Mutational analysis of a 63-residue minibinder

The target is the dinitrogenase iron-molybdenum cofactor biosynthesis protein from Eubacteriaceae.

Target sequence: MKIAVSYDQGQVFDHFGKTKQFKVFDTEGKGVKTKWIVDAPEQNKFMLVGFLKGIGADVLICGKIGKDARQMLTDRNIQIFAGVSGDADAAIEHLLQGQLKDDVSAVCTGNM

Starting binder sequence: SIERELERLLQAIEEFARLATEALEEARKAGDKKGEREIQALMKEFFREQAKRYDEIEKRASQ

Modelled complex:
């Protein structure tokens, strides 16, 4: 399973549409096999969503996310955990233990 | 149609991202720093160009 975290300097980033980097985790079962950081494309929902699908992300962990971006990701079979904050590695551990929740109320102003 | 153009653009972004990240991973495994930098530069240029195409499509859609 491949999990992308909207990322800034160890933390889950506040706004998906302004993501500058993703931290990408390759997992098997509850174990992290590899992790790596990649620069995000231009900060618009179309570019970011296409990028995530292209790299093969199954899951996105992020802060606030716009309704349009959420819909685009859902249409591409990418599961979303929005409204997440704090340490990116800790968020992954919470996800793998079934303890991370998607906050559907964590919406930005605007469509990103 | 605008919708068809956006779908083609999205597909191009997805396919390039897949190929580029596979190439990046191979370069990293091989310790090929020069190859890694070259792939990163190609990715930056590709996404910049697609962002321009997106902007052009959206501009027409708002007319």
């Amino acid at each position: 399973m491949k999990i992308a975290v909207s990322y800034d300097q160890g933390q889950v980033f506040d706004h998906f549409g302004k993501t500058k980097q993703f931290k990408v985790f390759d997992t098997e079962g509850k174990g992290v096999k590899t992790k790596w950081i990649v620069d995000a494309p231009e900060q618009n929902k179309f570019m970011l969503v296409g990028f995530l699908k292209g790299i093969g992300a199954d899951v996105l962990i992020c802060g606030k996310i716009g309704k349009d971006a959420r819909q685009m990701l859902t249409d591409r079979n990418i599961q979303i955990f929005a409204g997440v904050s704090g340490d990116a590695d800790a968020a992954i551990e919470h996800l793998l233990q079934g303890q991370l929740k998607d906050d559907v109320s964590a919406v930005c102003t605007g469509n990103m | 149609s605008i919708e068809r153009e956006l779908e083609r653009l999205l597909q191009a972004i997805e396919e390039f991202a897949r190929l580029a990240t596979e190439a990046l991973e191979e370069a990293r495994k091989a310790g090929d720093k020069k190859g890694e930098r070259e792939i990163q530069a190609l990715m930056k240029e590709f996404f910049r160009e697609q962002a321009k195409r997106y902007d052009e499509i959206e501009k027409r859609a708002s007319q």

All structures and binding effects here are model predictions, and experiments might show otherwise.

(1) L6E/R48M is made in the starting binder, the first template. Leu6 of helix 1 rests against target Phe46, and Arg48 of helix 2 grazes target Glu42. The mutant is predicted to bind less well and is set aside. Glu6 and Met48 keep the same partners. A carboxylate may suit an aromatic ring less than leucine does, although removing a positive charge near Glu42 could also contribute.

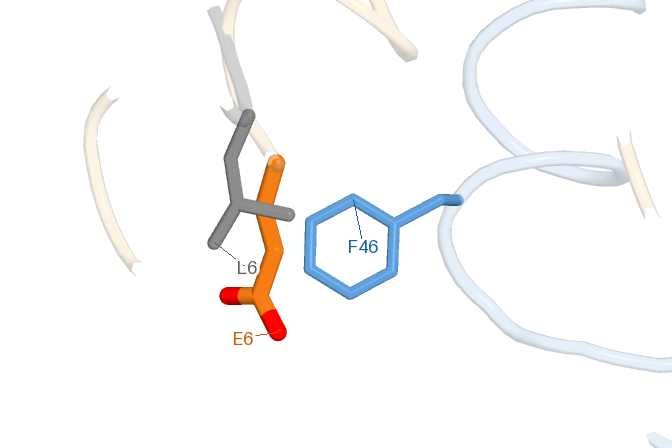
L6E beside target Phe46, with the old side chain in gray, the new one in orange and target residues in blue. In every panel, a dashed line is a polar contact in that particular model; a bond that most other predictions lack is treated as absent in the text.

(2) A51M/Y54D alters helix 2, where Ala51 contacts target Glu42 and Tyr54 lies against target Asn44 and Phe46. The resulting binder is predicted to be tighter and becomes the template. Met51 reaches Asn44, while Asp54 hydrogen-bonds to Asn44 and still touches Phe46. Binder Leu10 also gains target Met72. Better engagement of the Asn44 loop is a plausible cause, but the two mutations cannot be credited separately.

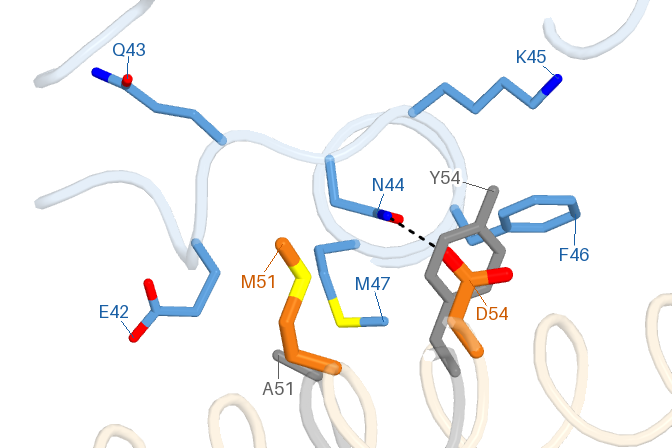
A51M/Y54D with target residues Glu42 through Met47.

(3) E7Y/E14H replaces two helix 1 glutamates that form salt bridges with target Arg76; Glu14 also lies against target Gly50 and Lys53. With these mutations, predicted binding falls sharply, and the template is retained. The mutant cannot be placed reliably on the target. Removing both charged partners of Arg76 while introducing two rings may be more than this edge of the site tolerates.

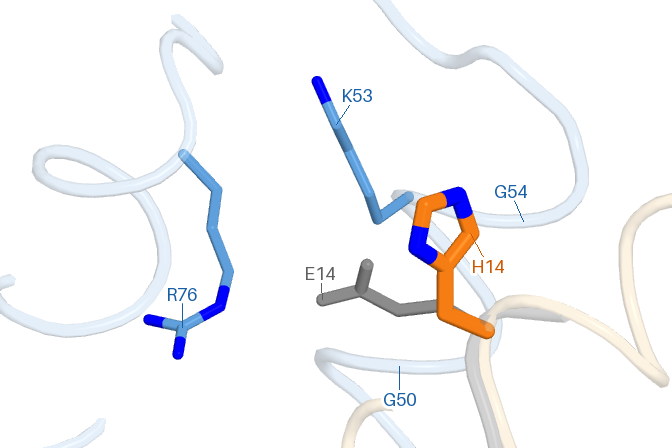
E14H with target Gly50, Lys53, Gly54 and Arg76.

(4) A17L/R28N changes Ala17, which sits against target Phe51 and Gly54, and Arg28, which lightly brushes target Trp36 and Ile37. Versus the template, the mutant is predicted to bind far worse and is dropped. Leu17 keeps both partners and Asn28 grazes Trp36, but binder residues 10, 13 and 14 lose target Met72, Phe46 and Gly50, respectively. Glycine lets a neighboring helix approach closely, so the larger leucine may act as a wedge, though its effect is not isolated.

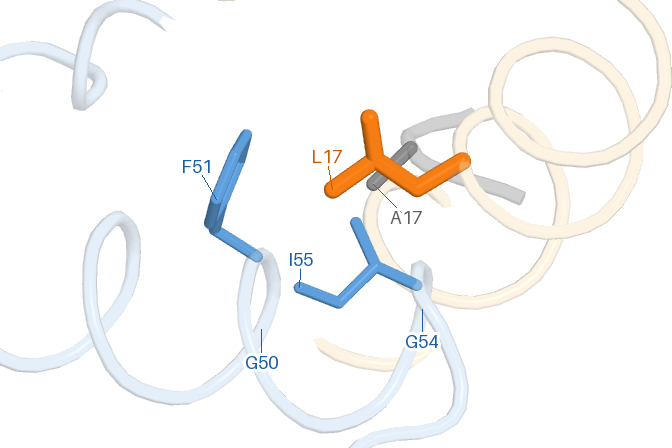
A17L with target Gly50, Phe51, Gly54 and Ile55.

(5) M43Y/Q50H alters helix 2, where Met43 has marginal contact with target Phe51 and Gln50 rests on target Met47. If these mutations are made, the binder is expected to bind much more weakly, so neither is kept. No dependable model of the complex emerges. Rigid rings may fit poorly where flexible chains border the hydrophobic patch, but either mutation could be responsible.

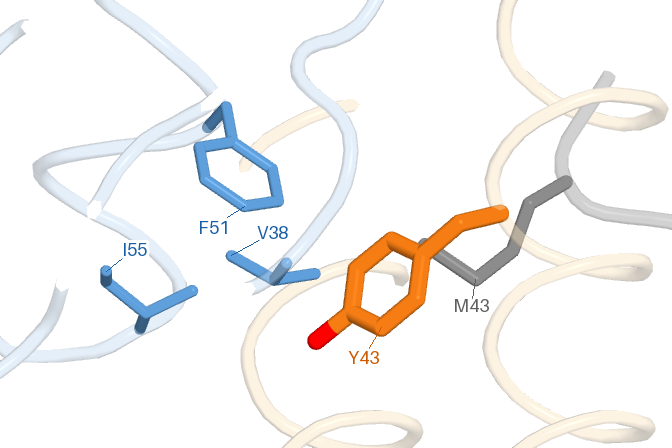
M43Y with target Val38, Phe51 and Ile55.

(6) E14D shortens by one methylene the side chain that contacts target Gly50 and Lys53 and pairs with target Arg76. The prediction is a large reduction in binding, and Glu14 stays. Asp14 retains Lys53 and hydrogen-bonds to the backbone of target Gly54, but loses Gly50 and the salt bridge. Binder Leu10 and Ile13 also lose target Met72 and Phe46, respectively. Since the charge is unchanged, the likely problem is a short chain that holds its carboxylate near the target helix and leaves Gly50 uncovered.

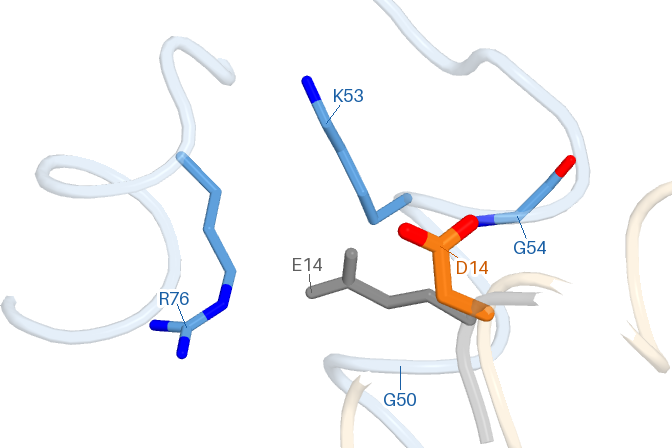
E14D with target Gly50, Lys53, Gly54 and Arg76.

(7) L10Q/R28L replaces Leu10, which contacts target Phe46, Met72 and Arg76, and Arg28, at the fringe of target Trp36 and Ile37. The pair rates as a large loss in predicted binding and is rejected. Gln10 touches Phe46 and hydrogen-bonds to its backbone but gives up Met72 and Arg76, and binder Glu7 loses its salt bridge. Leu28 settles against Trp36. The new contacts probably fail to repay the lost nonpolar packing at position 10, although R28L may share the cost.

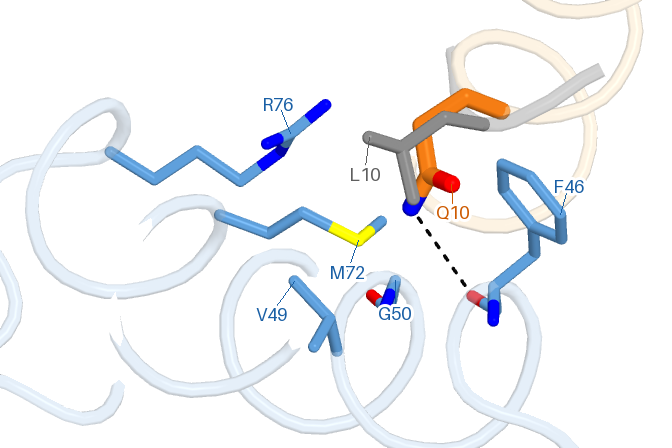
L10Q with target Phe46, Val49, Gly50, Met72 and Arg76.

(8) I13E changes the helix 1 residue that nestles among target Phe46, Met47 and Gly50. The resulting binder is predicted to be far weaker than the template, which stands. Its position on the target is uncertain. Glutamate here would have to shed water and bury a charge among nonpolar groups, a likely reason why this single mutation is so disruptive.

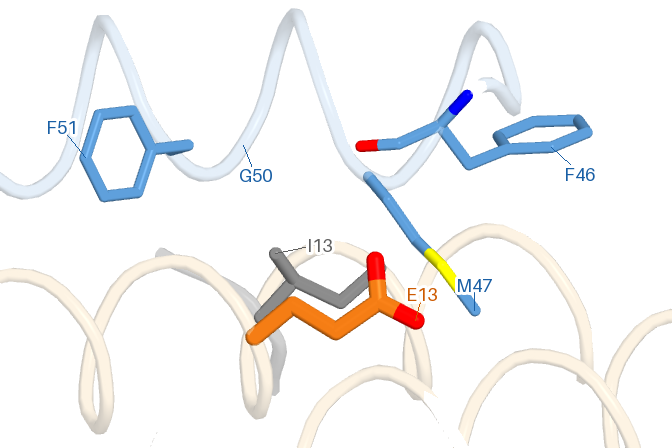
I13E with target Phe46, Met47, Gly50 and Phe51.

(9) L24A/R28Q trims two helix 1 residues with only glancing contacts, Leu24 to target Val38 and Arg28 to target Trp36 and Ile37. With this pair, computed binding goes down steeply, and the template is unchanged. Neither new residue touches the target consistently. Such small contact losses do not explain so large an effect. All three mutants lacking Arg28 fare badly, but each carries a second mutation.

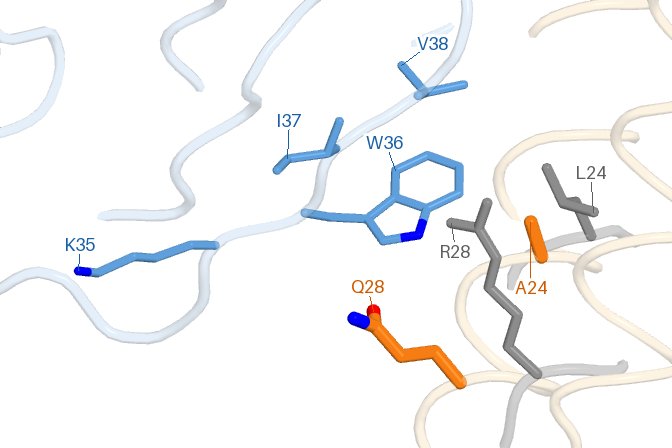
L24A/R28Q with target Lys35, Trp36, Ile37 and Val38.

(10) L6F/R48E changes Leu6, next to target Phe46, and Arg48, which in this template forms a salt bridge with target Glu42. Versus the template, the mutant is predicted to bind about equally well and is not adopted. Phe6 keeps the Phe46 contact, while Glu48 places a like charge near Glu42. Unless the two effects cancel, that salt bridge contributes little, perhaps because water screens it.

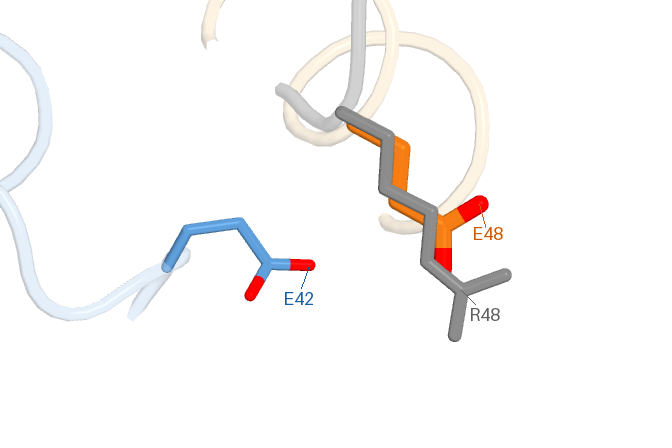
R48E beside target Glu42.

(11) E14I/D54Y replaces Glu14, the partner of target Gly50, Lys53 and Arg76, and Asp54, which hydrogen-bonds to target Asn44 and touches target Phe46. With both mutations made, the binder is expected to bind better, and it becomes the template. Ile14 covers Gly50 and Lys53 without a salt bridge, the restored Tyr54 lies against Asn44 and Phe46, and binder Arg18 gains a backbone-to-backbone hydrogen bond with target Gly54. Nonpolar packing plausibly outweighs the lost polar bonds. Position 54 has now changed in both directions in improved mutants, so its own preference is unresolved.

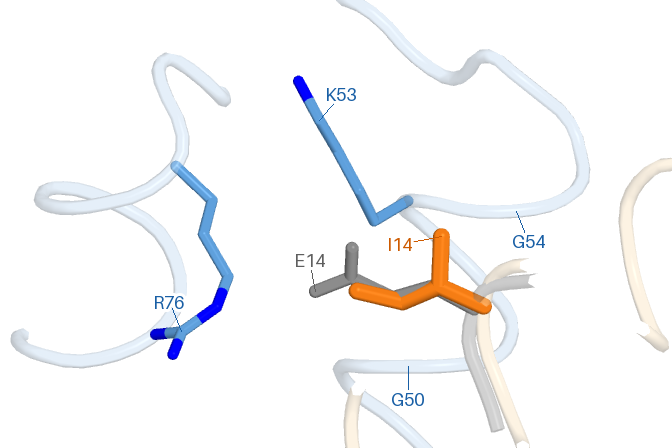
E14I with target Gly50, Lys53, Gly54 and Arg76.

(12) F47K/Y54A removes two aromatic rings from helix 2: Phe47, against target Pro41 and Phe51, and Tyr54, against target Asn44 and Phe46. The predicted effect is a severe loss of binding, and both rings are retained. The model finds no convincing bound arrangement. Lysine brings charge to a hydrophobic patch and alanine offers little surface, so helix 2 may lose its hold at both places.

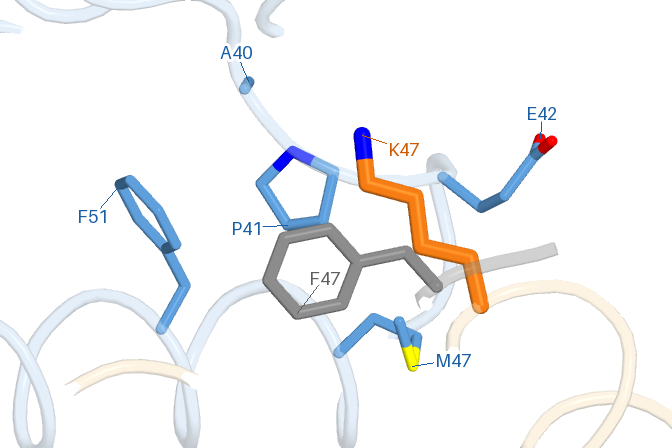
F47K with target Ala40, Pro41, Glu42, Met47 and Phe51.

(13) E25A truncates a helix 1 side chain that leans on target Trp36. The mutation rates as roughly neutral for predicted binding and is not carried forward. Ala25 has no persistent target contact, while binder Arg28 gains a hydrogen bond to the backbone of target Ile37. The Glu25 contact appears dispensable, or else the new bond compensates.

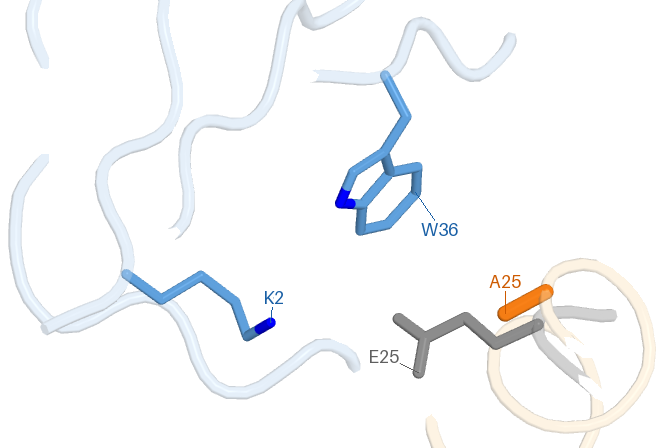
E25A with target Lys2 and Trp36.

(14) L10M replaces a leucine that now contacts target Phe46 and Arg76. The resulting binder is predicted to be tighter and becomes the template. Met10 keeps both partners and adds target Gly50. Binder Leu9 and Ile13 gain Phe46, and Ile14 gains target Gly54, although Glu7 loses its salt bridge to Arg76. The flexible, unbranched chain probably fills this space better and lets helix 1 seat more closely.

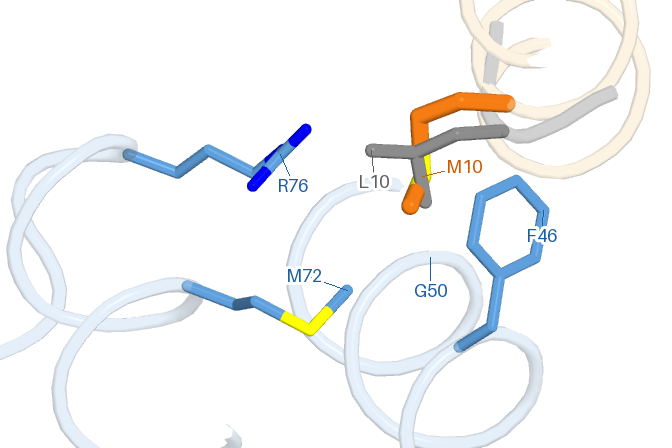
L10M with target Phe46, Gly50, Met72 and Arg76.

(15) L6W/M51H changes Leu6, beside target Phe46, and Met51, which spans target Glu42, Asn44 and Met47. With this pair, predicted binding stays about level, and the template is kept. Trp6 still meets Phe46, whereas His51 trades its three partners for target Gln43. Both positions seem tolerant, although a gain at one could mask a loss at the other.

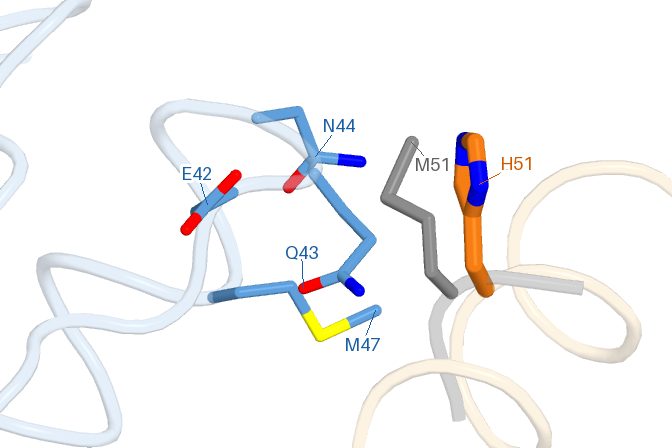
M51H with target Glu42, Gln43, Asn44 and Met47.

(16) M10Y/F47V alters Met10, which contacts target Phe46, Gly50 and Arg76, and Phe47, which contacts target Pro41, Met47 and Phe51. Versus the template, the mutant is predicted to bind far worse and is discarded. It has no reliable placement on the target. Tyrosine may be too bulky for the space at position 10, and valine too short to replace the ring at 47; either could suffice.

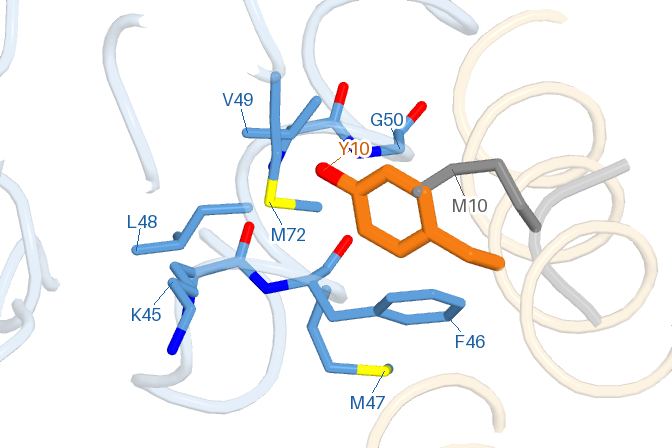
M10Y, with the mutant overlaid on the template's pose, among target Lys45 through Gly50 and Met72.

(17) M10N puts a short amide in place of the methionine lying against target Phe46, Gly50 and Arg76. If this mutation is made, the binder is expected to bind worse, so Met10 stays. Asn10 reaches only Phe46, and binder Arg18 and Tyr54 lose their packing against target Gly54 and Asn44, respectively. Together with the leucine and glutamine results, this suggests that position 10 needs both reach and nonpolar character.

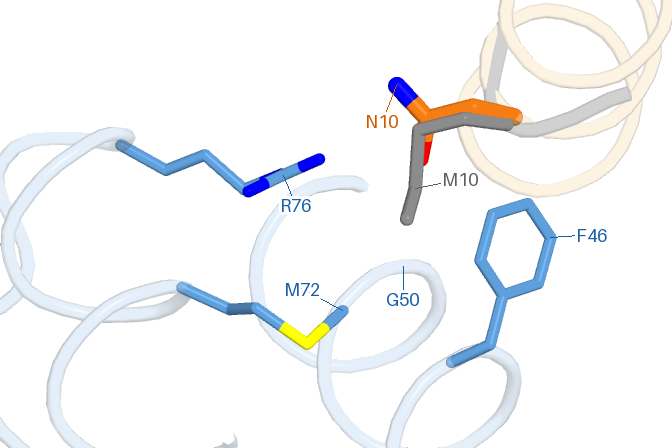
M10N with target Phe46, Gly50, Met72 and Arg76.

(18) I14Q replaces the isoleucine covering target Gly50, Lys53 and Gly54. The prediction is essentially no change in binding, and Ile14 is retained. Gln14 keeps all three partners, although binder Arg18 loses its contacts with Gly54, including the hydrogen bond. Position 14 thus seems to accept a polar group, provided the side chain still covers Gly50, as aspartate does not.

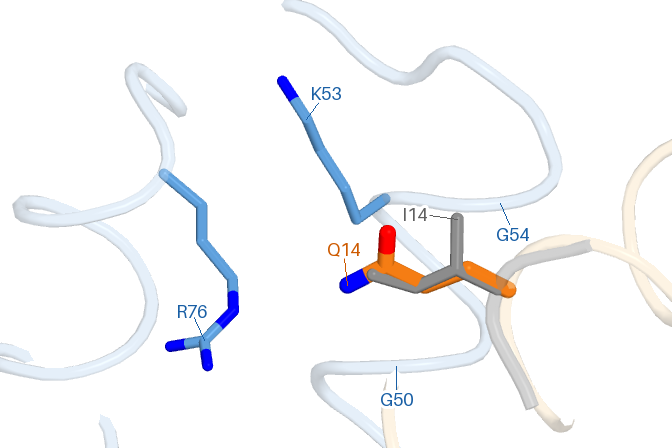
I14Q with target Gly50, Lys53, Gly54 and Arg76.

The best design is mutant 14, which carries L10M/E14I/A51M relative to the start, with Tyr54 restored. It is predicted to bind far better than the starting binder, and its interface is modelled with confidence.

Final binder sequence: SIERELERLMQAIIEFARLATEALEEARKAGDKKGEREIQALMKEFFREQMKRYDEIEKRASQ

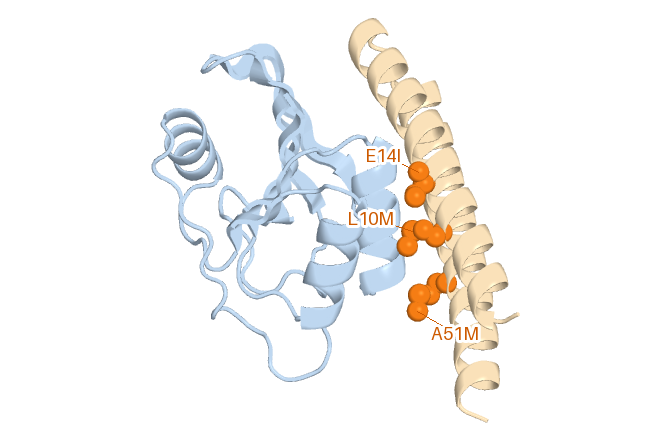
The final complex, with the target in pale blue, the binder in pale orange and side chains that differ from the start as orange spheres.

The predictions favor a binder that closely covers the target helix bearing Phe46, Met47, Gly50, Phe51 and Gly54. On binder helix 1, the clearest preferences are a flexible nonpolar chain at position 10, with methionine the best tested, and a hydrophobic residue such as isoleucine at 13. Position 14 does equally well with isoleucine or glutamine, and the salt bridges to target Arg76 can be given up when packing is good.

Evidence from paired mutations is less direct. It favors a small residue at binder position 17, phenylalanine at 47 against target Pro41 and Phe51, and keeping Leu24, Arg28, Met43 and Gln50. Met51 and Tyr54 cover the loop around target Asn44, though neither is shown to be essential. Positions 6, 25 and 48 appear more permissive.

The predictions disfavor glutamate at binder position 13, aspartate at 14 and asparagine at 10. With less certainty, they also argue against glutamine or tyrosine at 10, added bulk at 17 and loss of the ring at 47.